# A helical minibinder against a Caldimonas peroxiredoxin

A glutamate stands at one end of a largely nonpolar patch on the peroxiredoxin of *Caldimonas thermodepolymerans*. The patch runs along a helix, between a proline-rich loop and a set of strands, and the binder that faces it has 87 residues and three helices. All structures and binding effects described here come from computation, with no measurement behind them.

Target sequence: MSQDPRELVVLVTRGTDHELSSVAFTIACGGITAGLKVTAFLTSAAVDLVRRNAADMAHVPPLDPLRQLMTDFMARGGTIIACPPCVKASGYTQADFIDGVEVAGASVIHEKFRNGAASLSF

Starting binder: HHEEEKEEFRRQLEQLLLFMLRRLEERMRGMSREEQIEEIALMMEQIAEMRGVLRRAVGDPEIKEVIDEVFDEAMEDLREMLERVRG

A model of the two together, with the target as the first chain:
Amino acid sequence: MSQDPRELVVLVTRGTDHELSSVAFTIACGGITAGLKVTAFLTSAAVDLVRRNAADMAHVPPLDPLRQLMTDFMARGGTIIACPPCVKASGYTQADFIDGVEVAGASVIHEKFRNGAASLSF
Amino acid sequence: HHEEEKEEFRRQLEQLLLFMLRRLEERMRGMSREEQIEEIALMMEQIAEMRGVLRRAVGDPEIKEVIDEVFDEAMEDLREMLERVRG
């Protein structure tokens, strides 16, 4: 029996203007606090969340500001992955992103699910 | 140190669920009685799904207890809303 931390994948699809982006990162931080290995996988409009300065003004009280949630998440060991075709479609490159964001395909996420990761979608 | 993480998690969940319930109340203000009942039922389903996912992901029984306690309270709040809407 493995003693590795169990995994949670948080699927995020909305941009900075949607409150569910803040909900997603609030629960992602909660997963870290609960001792889970958490990956936030960003597709569609959500790739904009990691663009430098894009989330700076996004705040849905009483939740913490979105930028703070994202930086705290990564600082505590959370992984943010942006979907490559979505990044390409947006016109972004890695230089446009905040530090620490990975660009990797759905195969990484599929492997996590094959290994038993739980998921929540926003 | 373990107790501090458990209490931080509790606060994070409570804040999230409080937010979700207040947003539900705001949406319902413009709805008919029948629409309000449907919205509350949908939220109950969403909360139950979130609880199930988190409980399955977390192995620590003390953290599972926090999940159960916080989600039980949110579900009770939703039942009270439903009772008020039904009159």

Each round changes the current lead, initially the starting binder, and is judged against it.

## The binder's first helix

Round 1 makes Q15T, L16K and F19T, and is predicted to destabilize the complex severely. In the lead, the binder's Leu16 lies on target Val23, Thr26 and Ile27, while its Phe19 and Gln15 meet the loop at target Pro62 and Leu63. The variant has no reliable placement, plausibly because a charge and small polar groups replace nonpolar cover.

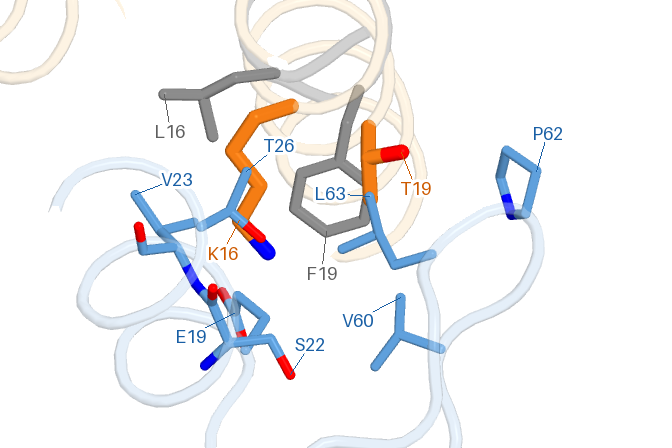
L16K and F19T near target Val23, Thr26 and Leu63, with old side chains gray, new ones orange and target residues blue. These views use one predicted model apiece and draw its polar contacts as dashes; the text follows the consensus of the predictions, so the two can differ.

With Q12H and Q15I in round 2, the modelled interface deteriorates sharply. The binder's His12 rests against target Gly30 without glutamine's hydrogen bond to Thr33. Its Ile15 still touches target Pro62 and Leu63, but this side chain cannot bond to the Pro62 backbone. Losing both bonds may explain the result.

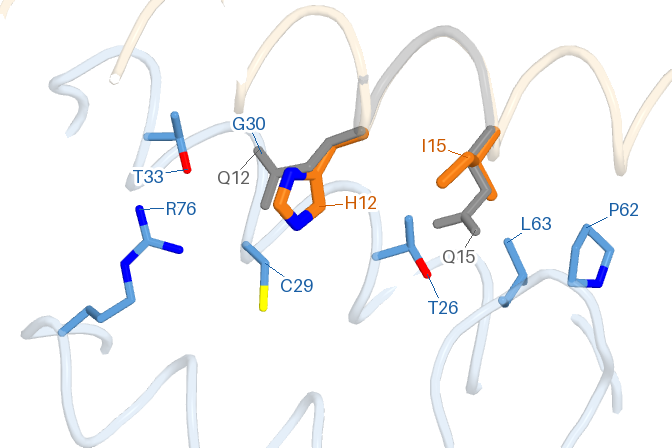
Q12H and Q15I beside target Gly30, Thr33, Pro62 and Leu63.

Round 3 pairs Q12H with F19N and is far inferior by the score. The model cannot position this binder with confidence. Asparagine is probably a poor partner for target Val23, Val60 and Leu63, which the phenyl ring covers in the lead.

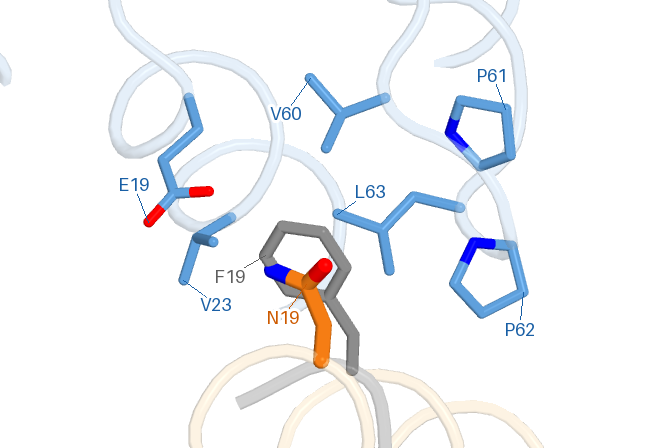
F19N near target Val23, Val60 and Leu63.

F9T and L16F, in round 4, give a design much less likely to bind, by the model. The lead's Phe9 lies across target Gly30, Thr33 and Ala34, whose small side chains leave room for a ring. Removing it while adding bulk at binder position 16 may spoil the fit, though no dependable pose emerges to confirm this.

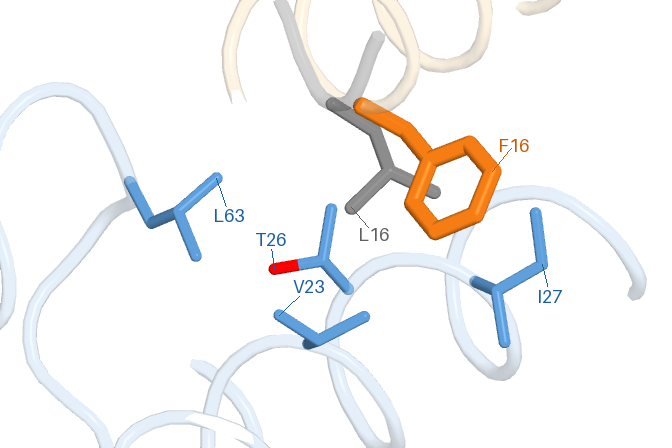
L16F near target Val23, Thr26 and Ile27.

## The second helix and the target's strands

Round 5 brings E5S, V53H and V58W, and the modelled interface deteriorates badly. The lead's Glu5 only grazes target Thr33, but its Val53 and Val58 sit on target Leu120 and Leu36. Larger rings may not fit these aliphatic contacts; the variant's position is too uncertain to tell.

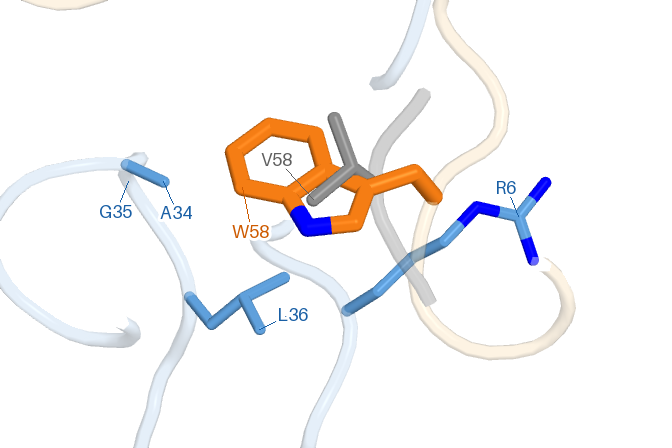
V58W near target Arg6, Ala34 and Leu36.

In round 6, F9V, R23N and R56E are predicted to destabilize the complex greatly. They remove the binder's Phe9 ring and the Arg23 that forms a salt bridge with target Glu19. Binder Arg56 bonds to target Arg6 through its backbone, which glutamate could also do. No credible arrangement is found, and the cause stays unresolved.

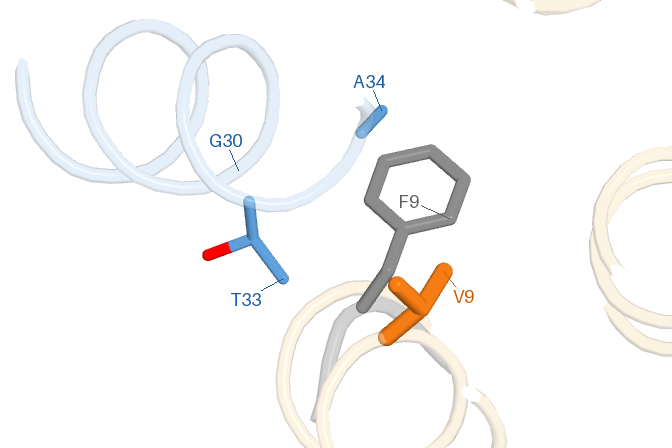
F9V near target Gly30, Thr33 and Ala34.

## The proline loop

Round 7, with F9A and F19A, is far inferior by the score. The binder's Ala9 hardly reaches target Thr33, and its Ala19 keeps only Leu63. Binder Leu18, Met20 and Arg27 pick up target Pro62, Val23 and Glu19, respectively, but the salt bridge to target Arg76 and the bond to the Pro62 backbone disappear. The new contacts apparently cannot offset the combined losses.

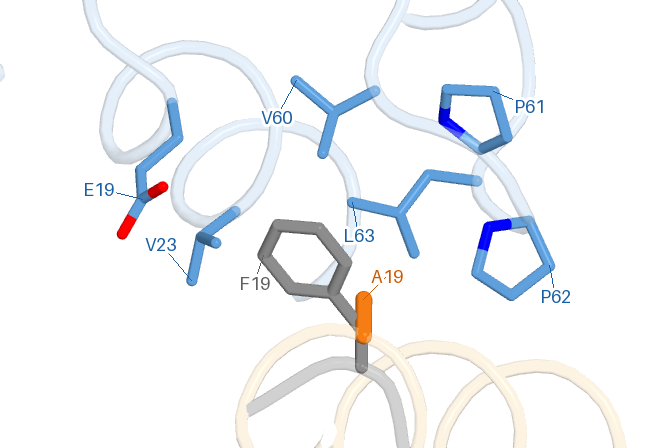
F19A near target Val23, Val60 and Leu63.

By the model, F19W and V53Y make the round 8 design far less likely to bind. Both enlarge a binder side chain already in contact, one at the target's loop and one at its Leu120. Crowding is a possible reason, but the model settles on no trustworthy pose.

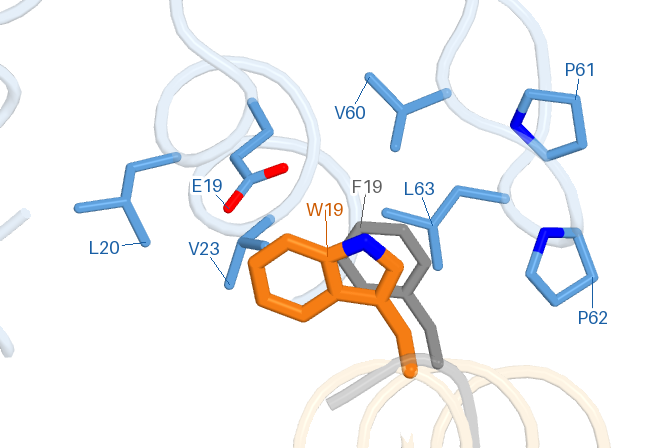
F19W near target Val23, Val60, Pro62 and Leu63.

Round 9 combines Q15W, F19N and A57D, and the modelled interface deteriorates steeply. The binder trades a hydrogen-bonding glutamine for a bulky ring, turns position 19 polar and puts a charge where Ala57 meets target Leu36. Any of these could account for its uncertain placement.

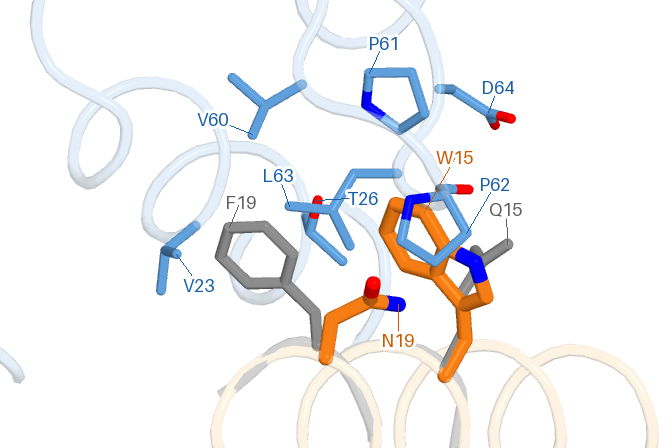
F19N and Q15W near target Val60, Pro62 and Leu63, with the variant laid onto the earlier design's pose.

## The edge around target Arg6

Q12H and A57E, in round 10, are predicted to destabilize the complex heavily. The binder's Glu57 keeps target Leu36, reaches Ala118 and forms a salt bridge with Arg6, while repulsion between binder Lys64 and that arginine disappears. However, its His12 merely brushes target Asp64, and the hydrogen bonds to target Thr33 and Pro62 are gone. The first helix seems to lose more than the edge gains.

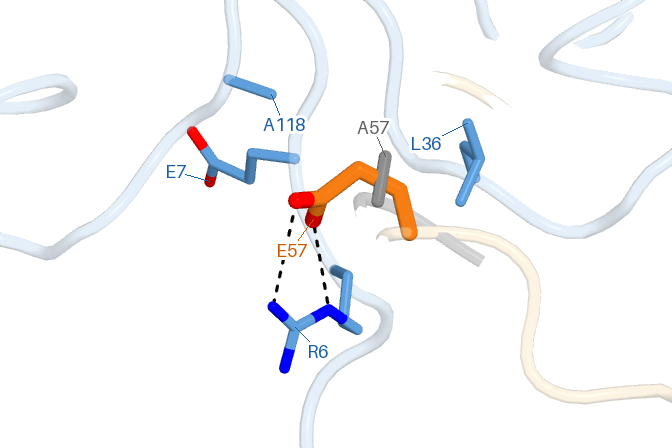
A57E beside target Arg6, Leu36 and Ala118.

Round 11 joins L16T to A57E and is inferior by the score. The salt bridge to target Arg6 forms again, but binder Thr16 touches only target Ile27, and binder Leu54 loses that residue. A polar group may suit this nonpolar spot poorly, although the effect of Glu57 alone is unknown.

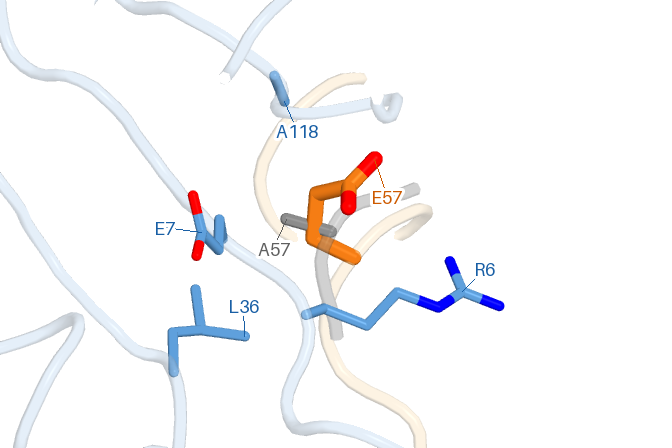
A57E near target Arg6, Glu7 and Leu36.

## Both ends of the target helix

With E8Y and F19Y in round 12, the design is much less likely to bind, by the model. The binder's Tyr19 retains all the contacts of phenylalanine. Its Tyr8 still lies on target Thr33 but cannot form glutamate's salt bridge with Arg76, and its Gln15 loses the bond to target Pro62. These polar losses are a plausible cause.

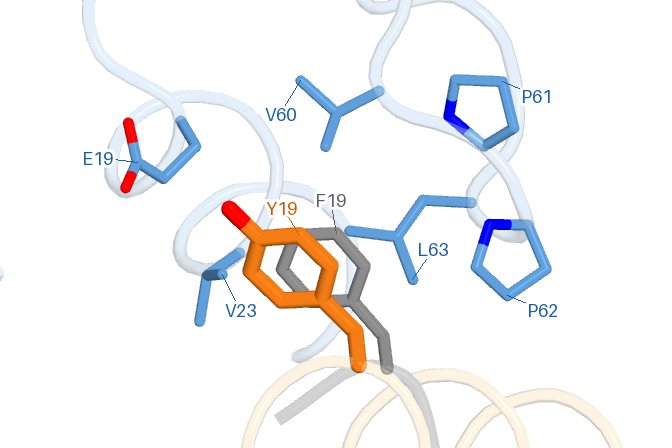
F19Y beside target Glu19, Val23, Val60 and Leu63.

Round 13 makes Q15K and I63M, and is predicted to stabilize the complex. The binder's Lys15 gives up the backbone hydrogen bond, stays against target Pro62 and Leu63, and reaches Asp64 to form a salt bridge. On the third helix, flexible Met63 settles onto target Ala34, which isoleucine scarcely touched. Either may help, and both carry forward in the new lead.

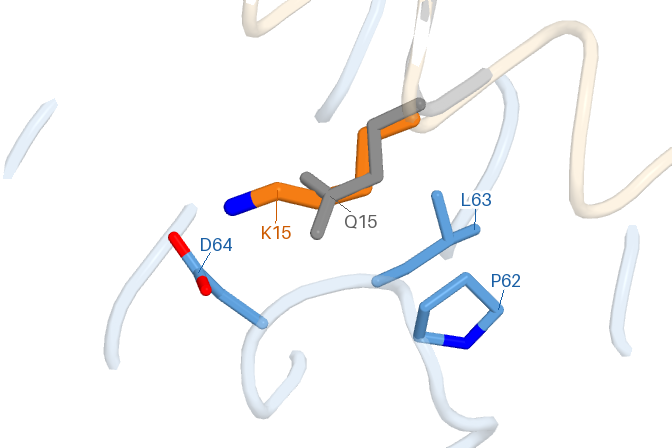
Q15K beside target Pro62, Leu63 and Asp64.

In round 14, with L16A, F19A and A41L, the modelled interface improves. The binder's Ala16 keeps target Thr26 and Ile27, its Ala19 keeps Leu63, and its Leu41 makes no lasting target contact. Binder Gln12, Met20 and Met50 gain target Gly30, Val23 and Ile27, respectively. Meanwhile, binder Lys15 loses target Leu63 and Asp64, and binder Leu54 loses Ile27.

Smaller side chains may let the first helix sit closer. F19A also appears in round 7, but there Phe9 is removed and Leu16 remains, so its value may depend on its neighbours. All three changes enter the current lead.

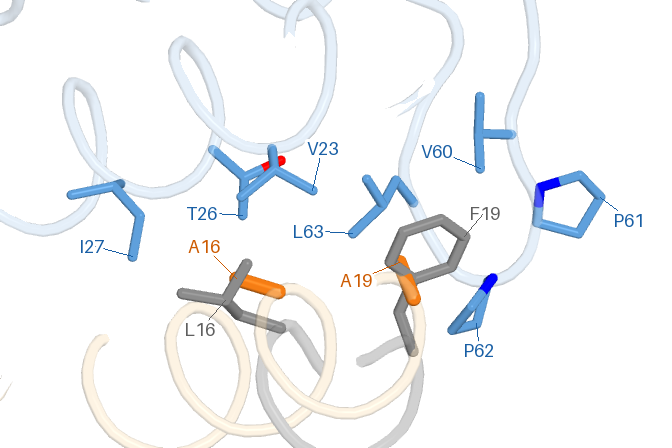
F19A and L16A beside target Val23, Thr26, Ile27 and Leu63.

## The rim and the central patch

R27A and V58T leave round 15 inferior by the score. The current lead's Arg27 pairs with target Glu19, which alanine cannot do, and the more polar Thr58 almost loses target Leu36. Binder Met50 also leaves target Phe122. Binder Phe9 gains target Thr33, apparently too little to compensate.

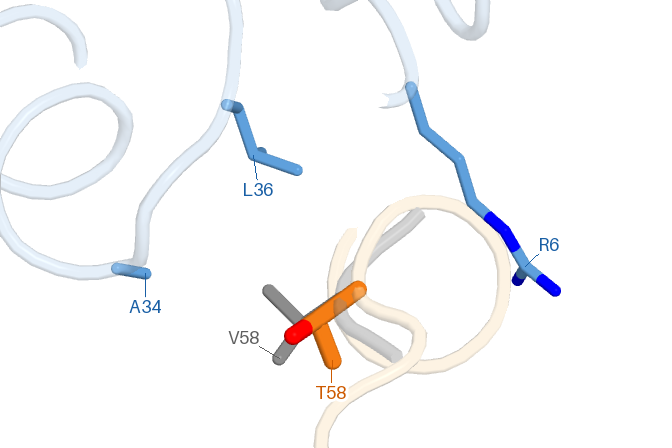
V58T near target Arg6, Ala34 and Leu36.

Round 16 introduces E8H, A19M and M50F, which are predicted to destabilize the complex strongly. The binder's Met19 adds target Val23 and Val60, but its Lys15 loses Pro62. Binder His8 lacks the salt bridge to target Arg76, and binder Phe50 keeps Leu120 and Phe122 while losing Ile27. Refilling position 19 may undo the close fit, though the other losses could matter as much.

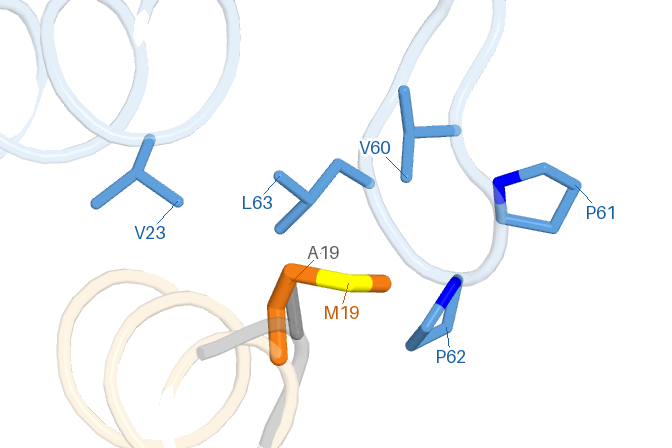
A19M beside target Val23, Val60 and Leu63.

After Q12N, K15R and R27K in round 17, the design is less likely to bind, by the model. The binder's shorter Asn12 bonds to the backbone of target Thr26, leaving Thr33 to binder Glu8. Its Arg15 touches target Pro62 as lysine does. Binder Lys27 keeps the charge but not the salt bridge to target Glu19, and binder Met63 leaves target Ala34. Even conservative changes seem to disturb the rim.

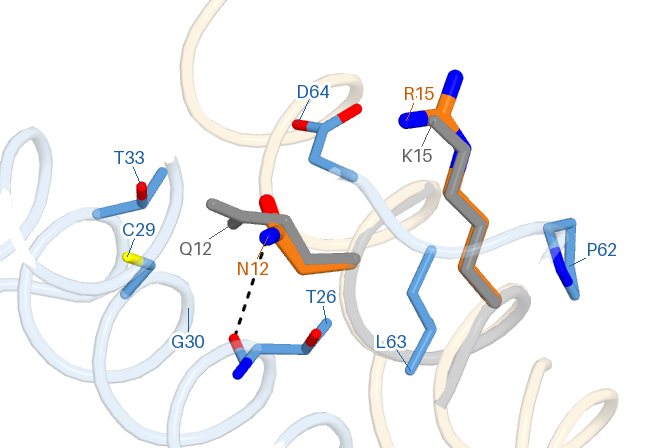
Q12N and K15R near target Thr26, Gly30, Thr33 and Pro62.

Round 18 makes A19L, L54Y and M63T, and the modelled interface deteriorates greatly. The binder's Leu19 adds target Val23 and Val60, and its Tyr54 reaches Ile27 and bonds to that backbone. Yet binder Thr63 barely reaches target Ala34, while binder Leu18 and Met50 lose target Pro62 and Phe122. The added bulk may push neighbouring residues away.

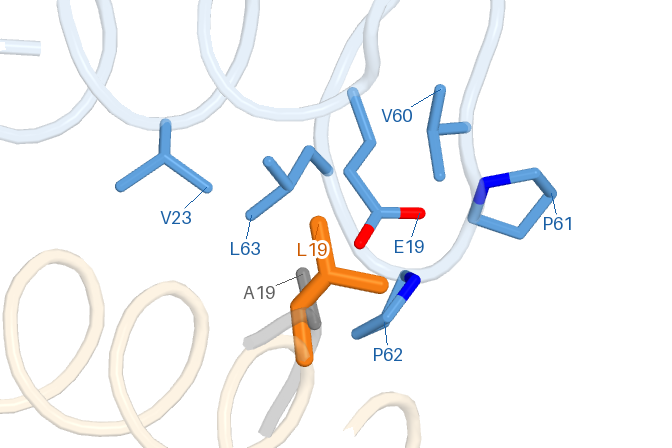
A19L beside target Val23, Val60 and Leu63.

## What the target wants

The best design comes from round 14 and carries Q15K, L16A, F19A, A41L and I63M. It is far superior to the start by the score, and its interface is predicted with confidence.

Final binder: HHEEEKEEFRRQLEKALLAMLRRLEERMRGMSREEQIEEILLMMEQIAEMRGVLRRAVGDPEMKEVIDEVFDEAMEDLREMLERVRG

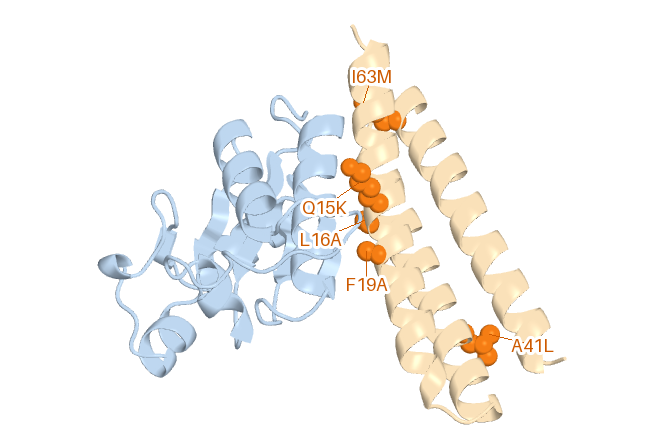
The final complex, with the target pale blue, the binder pale orange and side chains that differ from the start as orange spheres.

The predictions favor a closely fitted nonpolar centre. On the binder, this means an aromatic Phe9 over target Gly30 and Ala34, and alanines together at 16 and 19, with Leu18 on target Pro62 and Met20 on Val23. Flexible Met50 spans target Ile27, Leu120 and Phe122, and Met63 reaches Ala34. Aliphatic binder residues at 53 and 54 cover target Leu120, and those at 57 and 58 cover Leu36.

At the rim, the predictions favor binder Glu8 opposite target Arg76, Gln12 bonded to Thr33, Lys15 along Pro62, and Arg23 and Arg27 around target Glu19.

They disfavor designs that remove binder Phe9, place histidine at 12, put polar groups at 16 or 19, add bulky rings to the second helix or break the rim's salt bridges. Every round combines changes, so these preferences are inferences about combinations, and an added contact does not by itself imply better predicted binding.